# Fitting a nanobody to a DUF448 protein

How does a binder cover oily side chains without stranding the polar groups beside them? That is the problem at this site on a DUF448 domain-containing protein from Mollicutes, where helix, strands and loops mix nonpolar surface with groups that need water or a hydrogen-bond partner. Nothing here has been measured, and every structure and outcome is a prediction.

Target sequence: MKHTPLRTCLITREKLPKNQLLRIVKTKDQGVIFDSTGKMNGRGAYIKNDIKVIKKAKQKKLLSKHFETDVHASLYETLEAMCHDA

Starting nanobody: QVQLVESGGGLVQAGGTLKLSCAASGSVSNIVLMAWYRQAPGKQRELVASITINDGINYADSVKGRFTISKDNAENTLYLRMNSLKPEDTAVYYCKALILRGLKPYTYWGQGTQVTVSS

Predicted structure:
Amino acid sequence: MKHTPLRTCLITREKLPKNQLLRIVKTKDQGVIFDSTGKMNGRGAYIKNDIKVIKKAKQKKLLSKHFETDVHASLYETLEAMCHDA
Amino acid sequence: QVQLVESGGGLVQAGGTLKLSCAASGSVSNIVLMAWYRQAPGKQRELVASITINDGINYADSVKGRFTISKDNAENTLYLRMNSLKPEDTAVYYCKALILRGLKPYTYWGQGTQVTVSS
């Protein structure tokens, strides 16, 4: 059986394979950042790799609300760059 | 600095097959996304297929079932196998890589390879 573990998208609540999601981690030193390795320490959240979902999260500041801290603009820049206009 | 070099383009009859390659060289640590785009004369550049570091794959609807994206992490090479080619697939095909440097994303493009599909 070929599979990738499922995780819940923070924004849409969909359960999706991890490779269709972007992992974000609140770190002690660098704030809230994109976890490209999937191995960074800390509590993570997953967001669907979809430009509409990312733009909604940015517009409504949902990552800042979830992690209870400010989120640097470079995080949204990175998340948007990972997505595609389809 | 990063360089992307596409190869494998050419002239092919409709219904034919081509395999494109994109070799990435230079400071290529931490590539988080690679993709194929294409641009036909008079049209905007459009996504064809993408693959993430986590092996998440996305295809444009117009190529689903005909094209296959893959990568070789050891060689830092991206591939696109194009089957059942149609004249409307005629375009310059570009390779894109997204690399993270610290917290900042950087996008790199190849110079493109021409694909021409004759009827």

Numbering runs sequentially along each chain, without an antibody scheme. Each variant is built on the best design so far, the incumbent, and compared with it. All mutations are in the binder, whose binding loops are CDR1, CDR2 and CDR3.

## 1. Will the target be bound less tightly with threonine in place of Leu100 and methionine in place of Pro105?

Yes, far less tightly, by prediction. In the starting design these CDR3 residues cover nonpolar surface, Leu100 against the target's Phe34 and Thr78, and Pro105 against its Glu77 and Thr78. The variant has no reliable pose, so lost coverage and a looser loop are only possible explanations. The starting design stays.

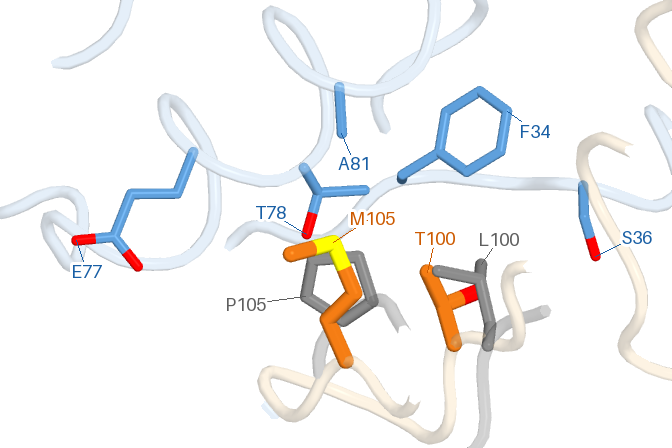
Threonine replaces Leu100 and methionine replaces Pro105 near the target's Phe34, Glu77 and Thr78, with old side chains gray, new ones orange and target residues blue. The close-ups each come from a single predicted structure, whose polar contacts are dashed; the description keeps to bonds found in a majority of the models.

## 2. Do isoleucine in place of Val32 and threonine in place of Leu98 hurt binding?

No, they are predicted to help. In CDR1, Ile32 keeps valine's contact with the target's Met82 but leaves Ser36. In CDR3, Thr98 only grazes the target's Ala81, where leucine lay against Ala81 and Met82. Binder Ser50 also loses its hydrogen bond to target His84, and Leu100 leaves target Phe34. These losses do not explain the gain, but both mutations carry forward.

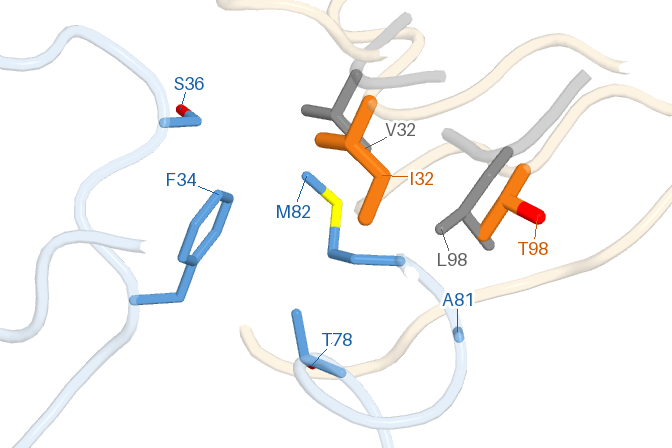
Isoleucine replaces Val32 and threonine replaces Leu98 near the target's Ser36, Ala81 and Met82.

## 3. Would isoleucine in place of Leu33 and phenylalanine in place of Leu100 help or hurt the interaction?

Hurt, and badly, the prediction says. The incumbent's Leu33 rests on the target's Met82 and its Leu100 on Thr78, whereas the variant cannot be placed with confidence. Both replacements are nonpolar, so shape may be the trouble, though neither is tested alone.

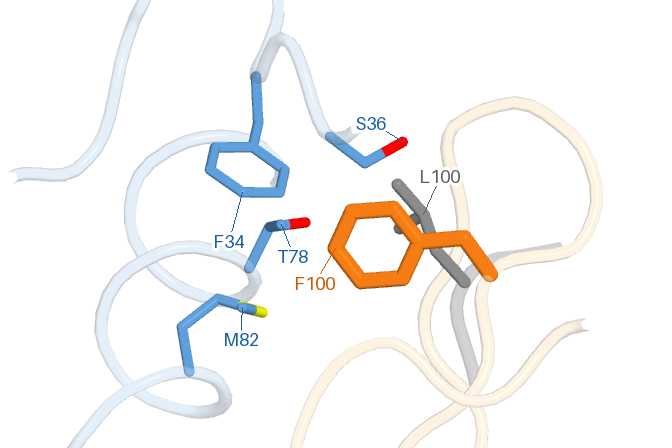
Phenylalanine replaces Leu100 near the target's Phe34, Thr78 and Met82.

## 4. Will the target be bound less tightly with glycine in place of both Asp55 and Ile57?

Yes, predicted binding is much weaker. These CDR2 residues only brush the target's Asn19 and Gln20, and the glycines make no lasting contact. Binder Asn54 gains hydrogen bonds to the target backbone at Ser36 and Thr37, but binder Thr52 leaves Met82. Glycine's flexibility may unsettle the loop.

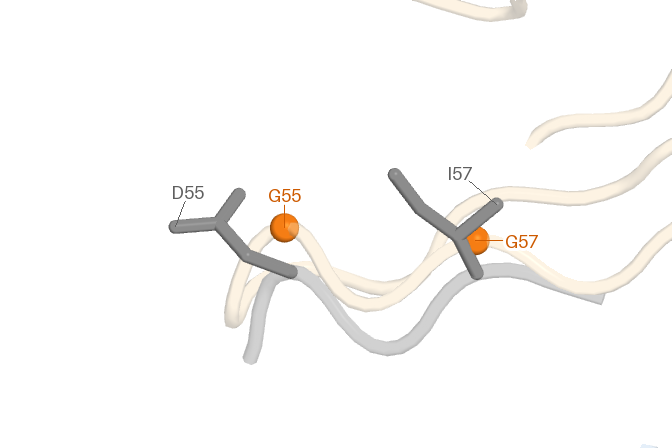
Glycines replace Asp55 and Ile57, with the old binder laid onto the new pose and no target residue close enough to draw.

## 5. Do lysine in place of Leu33 and tyrosine in place of Asn58 hurt binding?

No, modelled binding improves. Lys33 keeps leucine's contact with the target's Met82 and adds hydrogen bonds to the backbone of Ala81 and Cys83. Lysine plausibly suits this helix end, with a carbon chain for methionine and an amine for exposed carbonyls.

In CDR2, Tyr58 lies against the target's His84, to which asparagine was hydrogen-bonded, and Asn54 gains bonds to the target backbone at Lys18 and Leu21. The pair shares the credit and enters the incumbent.

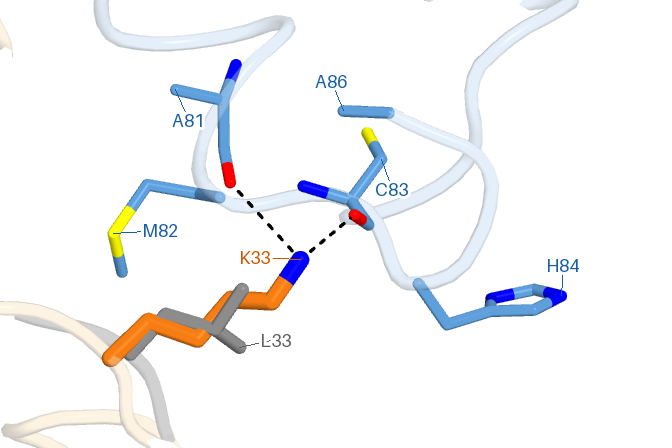
Lysine replaces Leu33 beside the target's Ala81, Met82 and Cys83.

## 6. Would arginine in place of Met34 and serine in place of Pro105 help or hurt the interaction?

Hurt, according to the prediction. Neither side chain at binder position 34 engages the target. Pro105 sits against the target's Glu77, Thr78 and Ala81, while serine only skims the last two, and the backbone of binder Leu103 loses its hydrogen bond to Thr78. Proline may brace CDR3, though arginine could also disturb the nanobody's fold.

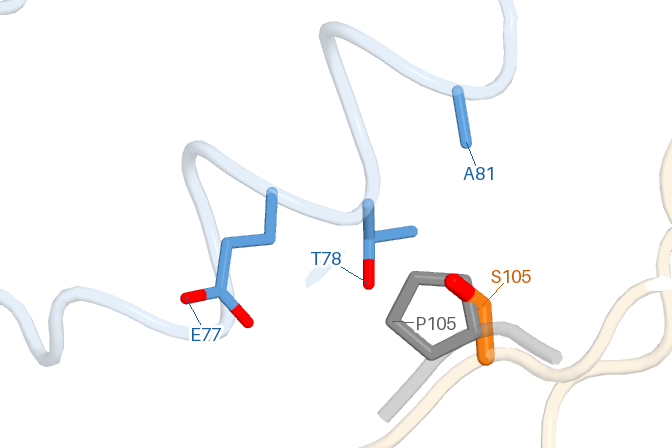
Serine replaces Pro105 beside the target's Glu77, Thr78 and Ala81.

## 7. Will the target be bound less tightly with threonine in place of Asp55 and arginine in place of Tyr58?

Yes, a large loss is predicted. Unlike the peripheral aspartate, Thr55 nestles against the target's Asn19, Leu21 and Leu22 and hydrogen-bonds to Asn49. But Arg58 abandons target His84, and the bonds from binder Lys33 to Ala81 and from Asn54 to Lys18 and Leu21 disappear. The new contacts apparently do not repay those displaced.

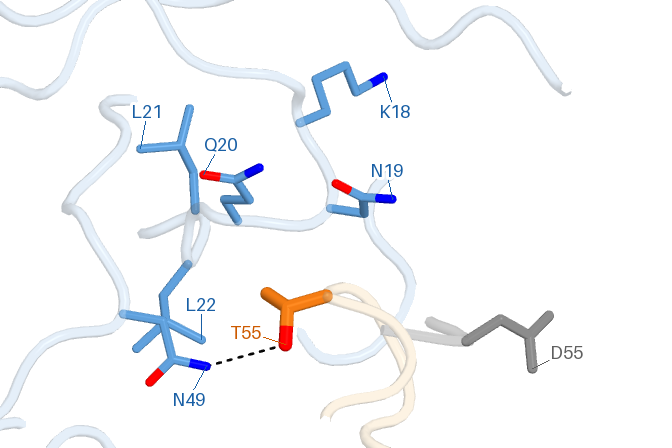
Threonine replaces Asp55 near the target's Asn19, Leu21, Leu22 and Asn49, with the old binder laid onto the new pose.

## 8. Do valine in place of Lys33, tyrosine in place of Ile53 and arginine in place of Tyr58 hurt binding?

Yes, they lower predicted binding. In CDR2, Tyr53 extends isoleucine's contact with the target's Ser36 to Phe34, Met82 and the Asp35 backbone. Arg58 stays on target His84 this time, hydrogen-bonding to it and to the Asn49 backbone. Val33 still meets target Met82 but has no amine for the backbone of Ala81 and Cys83, a loss that may outweigh the additions.

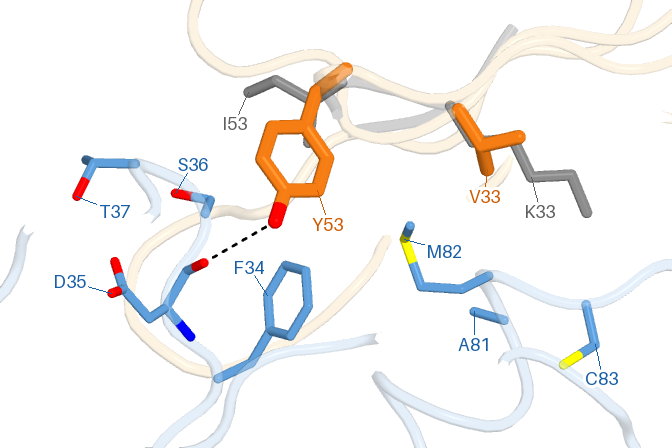
Tyrosine replaces Ile53 and valine replaces Lys33 near the target's Phe34, Ser36, Ala81 and Met82.

## 9. Would asparagine in place of Tyr58, tyrosine in place of Gly102 and threonine in place of Pro105 help or hurt the interaction?

Hurt, by a wide computed margin. Asn58 loses tyrosine's hold on the target's His84, and binder position 102 makes no stable contact before or after. Thr105 keeps target Thr78 and Ala81 but drops Glu77, and Leu103 again loses its backbone bond to Thr78. Removing both glycine and proline may reshape CDR3.

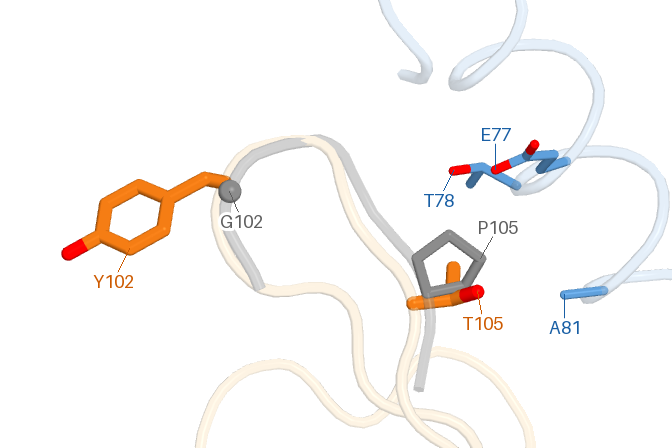
Threonine replaces Pro105 and tyrosine replaces Gly102, shown with the target's Glu77, Thr78 and Ala81.

## 10. Will the target be bound less tightly with arginine in place of Ser50 and methionine in place of Leu103?

Yes, less tightly in the model. Met103 reproduces leucine's contacts with the target's Ile33 and Thr78. In CDR2, Arg50 trades serine's faint touch on target His84 for equally faint ones on Asn49, Met82 and Asp85. Meanwhile Tyr58 leaves His84 and Lys33 loses its bond to Cys83, suggesting that the long cation crowds or repels its binder neighbors.

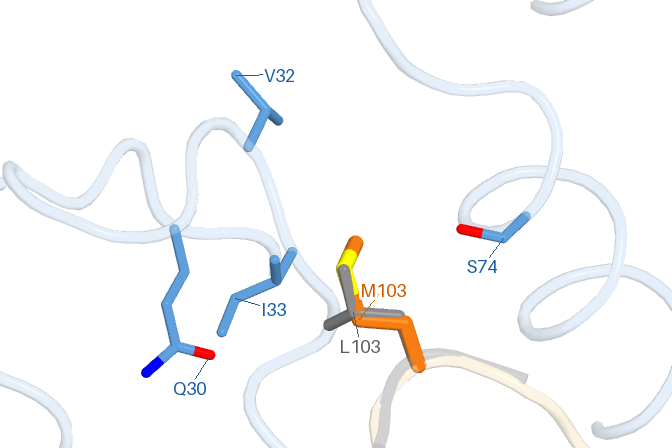
Methionine replaces Leu103 near the target's Ile33 and Ser74.

## 11. Do leucine in place of Tyr58, phenylalanine in place of Lys96 and tyrosine in place of Pro105 hurt binding?

Yes, predicted binding falls sharply. Leu58 still meets the target's His84, and Phe96 gives up only a marginal contact with Ala86. Tyr105 keeps target Glu77 and Ala81 but misses Thr78, while binder Leu103 loses both Ile33 and Thr78. Like serine and threonine, tyrosine may fail to hold CDR3 as proline does.

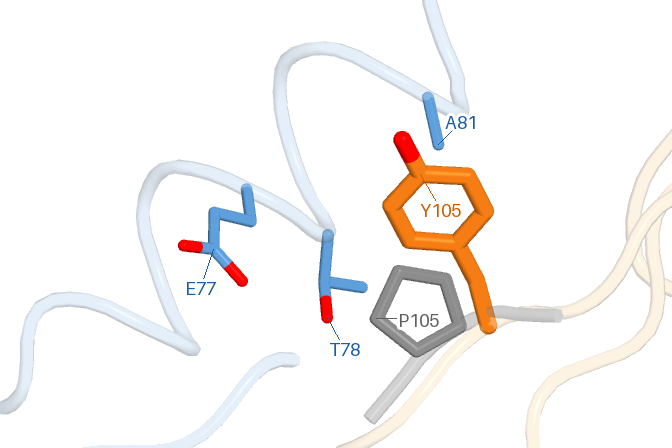
Tyrosine replaces Pro105 beside the target's Glu77, Thr78 and Ala81.

## 12. Would isoleucine in place of Thr52, histidine in place of Ile53 and arginine in place of Lys104 help or hurt the interaction?

Help, the prediction says. Ile52 keeps threonine's contact with the target's Met82, now with a wholly nonpolar side chain. His53 adds target Phe34 to Ser36, and its polar ring may suit that mixed surface. In CDR3, Arg104 only grazes target Ser74 and Glu77, so the design improves despite losing lysine's salt bridge to Glu77. All three mutations carry forward, their separate effects unknown.

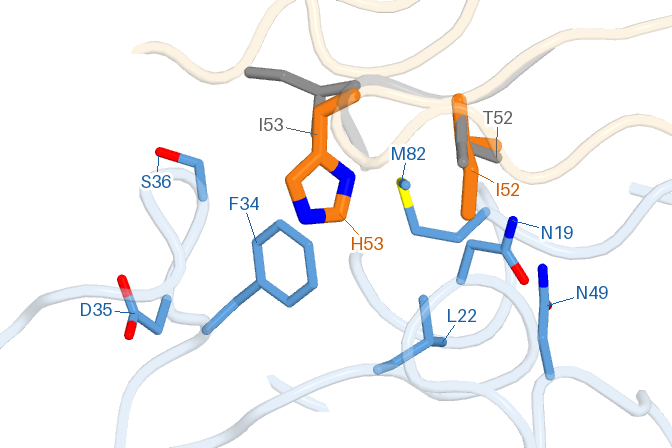
Histidine replaces Ile53 and isoleucine replaces Thr52 near the target's Phe34, Ser36 and Met82.

## 13. Will the target be bound less tightly with leucine in place of Ile52 and asparagine in place of Leu100?

Yes, far less tightly, as modelled. Leu52 keeps the target's Met82 and also reaches His84. Asn100 hydrogen-bonds to target Thr78, which leucine covered, and binder Asn30 loses its bond to Ser36. A polar amide may be a poor substitute for leucine's nonpolar fit, although Leu52 could share the blame.

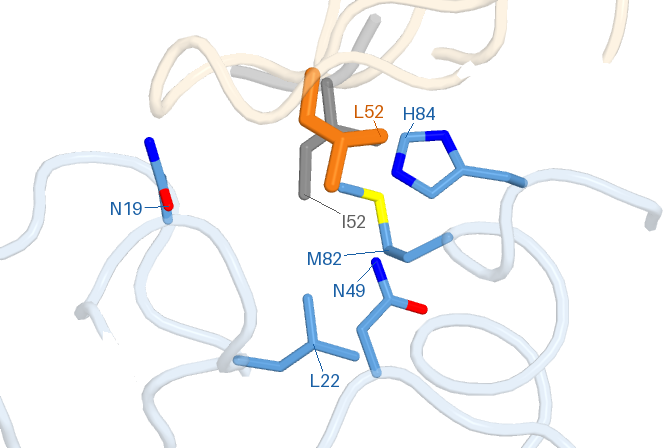
Leucine replaces Ile52 near the target's Met82 and His84.

## 14. Do serine in place of Gly56 and glutamate in place of Leu103 hurt binding?

Yes, the predicted harm is large. In CDR2, Ser56 hydrogen-bonds to the target's His84 and the backbone of Asn19, which glycine only brushed. Glu103 stays against target Ile33, and its backbone bonds to Ser74 and Thr78. However, binder Ile32 leaves Phe34 and Asn54 loses its bond to Lys18. A charge beside nonpolar Ile33 may be costly, as may losing glycine's freedom to turn.

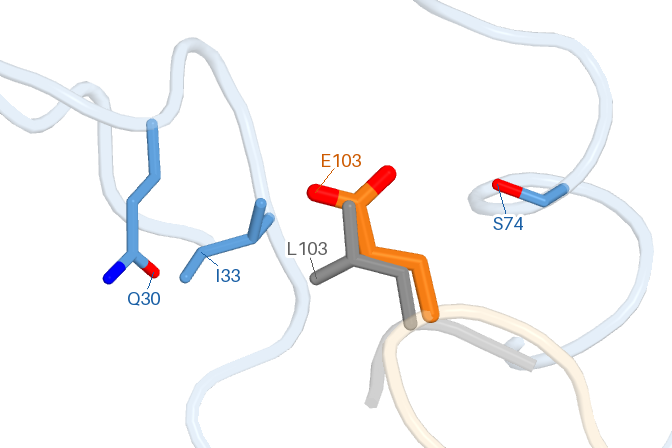
Glutamate replaces Leu103 near the target's Ile33 and Ser74.

## 15. Would glycine in place of Ile32, aspartate in place of Tyr58 and alanine in place of Leu100 help or hurt the interaction?

Hurt severely, by prediction. The incumbent's Ile32 covers the target's Phe34 and Met82, its Tyr58 covers His84, and its Leu100 covers Thr78. With all three shortened, no dependable pose emerges, plausibly because too much nonpolar surface is gone.

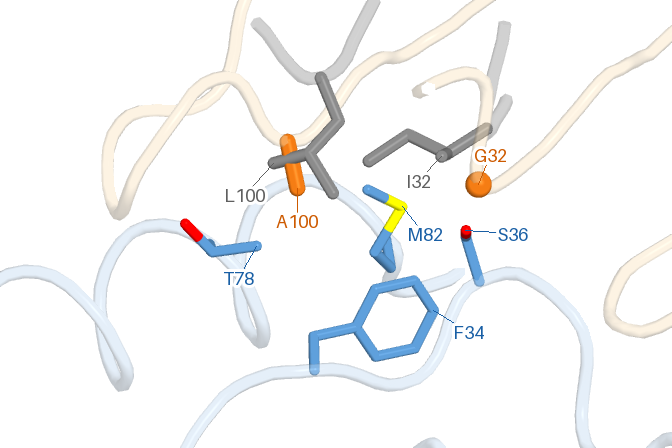
Glycine replaces Ile32 and alanine replaces Leu100 near the target's Phe34, Thr78 and Met82.

## 16. Will the target be bound less tightly with tyrosine in place of Asn30, phenylalanine in place of Asn54 and valine in place of Lys96?

Yes, computed binding is far weaker. In CDR1, Asn30 hydrogen-bonds to the target's Ser36, while Asn54 bonds to the target backbone at Lys18 and Leu21 and rests on Asn19. Neither aromatic replacement finds a lasting contact, and position 96 has none either way. Small amides seem better suited to these polar edges.

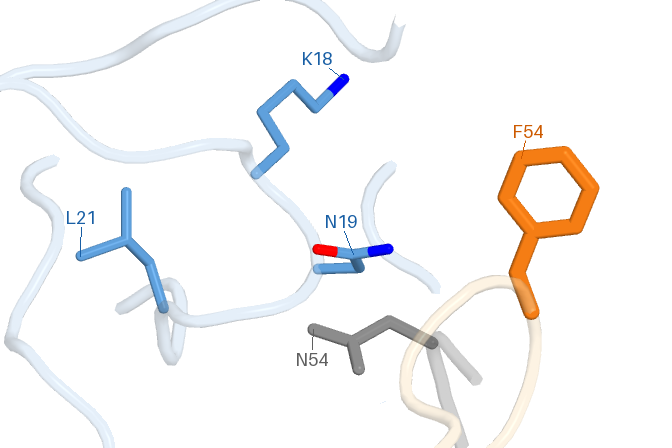
Phenylalanine replaces Asn54 near the target's Lys18, Asn19 and Leu21.

## 17. Do phenylalanine in place of Ile32, valine in place of Ile52 and lysine in place of Tyr58 hurt binding?

Yes, greatly, in the prediction. Phe32 adds the target's Leu22 and Ser36 to Phe34 and Met82, Val52 moves from Met82 to His84, and Lys58 keeps His84 while bonding to the Asp85 backbone. The pose shifts, and binder Lys33 forms a salt bridge with target Asp85, but Asn30, Leu47 and His53 lose their contacts with the target's Ser36, His84 and Phe34, respectively. The larger ring may pry the binder out of position.

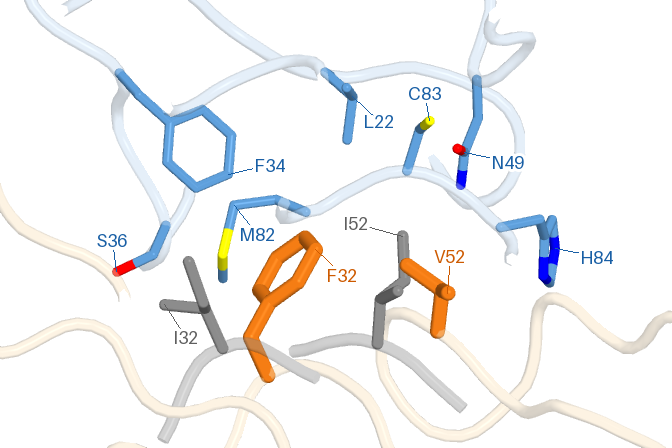
Phenylalanine replaces Ile32 and valine replaces Ile52 near the target's Phe34, Met82 and His84.

## What does this target want from a binder?

The best design is variant 12, which combines its mutations with those of variants 2 and 5. It has a confidently modelled interface and is predicted to bind far better than the start.

Final nanobody: QVQLVESGGGLVQAGGTLKLSCAASGSVSNIIKMAWYRQAPGKQRELVASIIHNDGIYYADSVKGRFTISKDNAENTLYLRMNSLKPEDTAVYYCKATILRGLRPYTYWGQGTQVTVSS

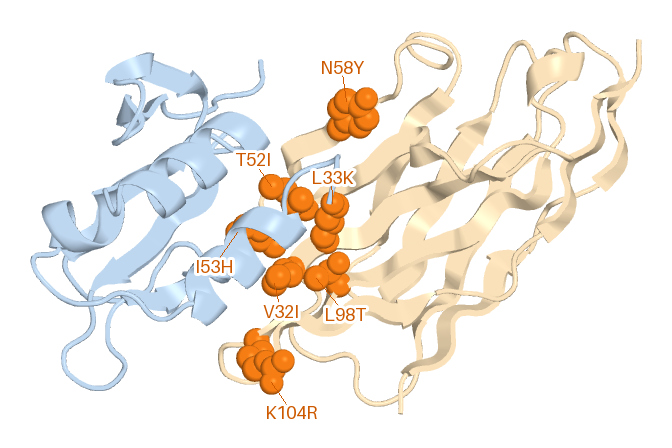
The whole final complex shows the target in pale blue, the binder in pale orange and side chains that differ from the start as orange spheres.

The predictions favor moderately sized nonpolar side chains at the center, with binder Ile32 on the target's Phe34 and Met82, and Ile52 on Met82. They favor a long hydrogen-bond donor at binder position 33, where lysine reaches the target backbone at Ala81 and Cys83. Binder Tyr58 and framework Leu47 cover the target's His84, while the ring of His53 spans its Phe34 and Ser36.

In CDR3, the predictions favor Leu100 on the target's Thr78, Leu103 on its Ile33, and rigid Pro105 along its helix. At the edges they favor small amides, with Asn30 for the target's Ser36 and Asn54 for its backbone at Lys18 and Leu21.

They disfavor replacing Leu100 or Pro105, adding or removing glycines in the loops, putting bulk at binder position 32 or 50, and placing a charge against the target's Ile33. Since every variant combines mutations, these preferences are inferences. New hydrogen bonds often accompany weaker predicted binding when established contacts are displaced.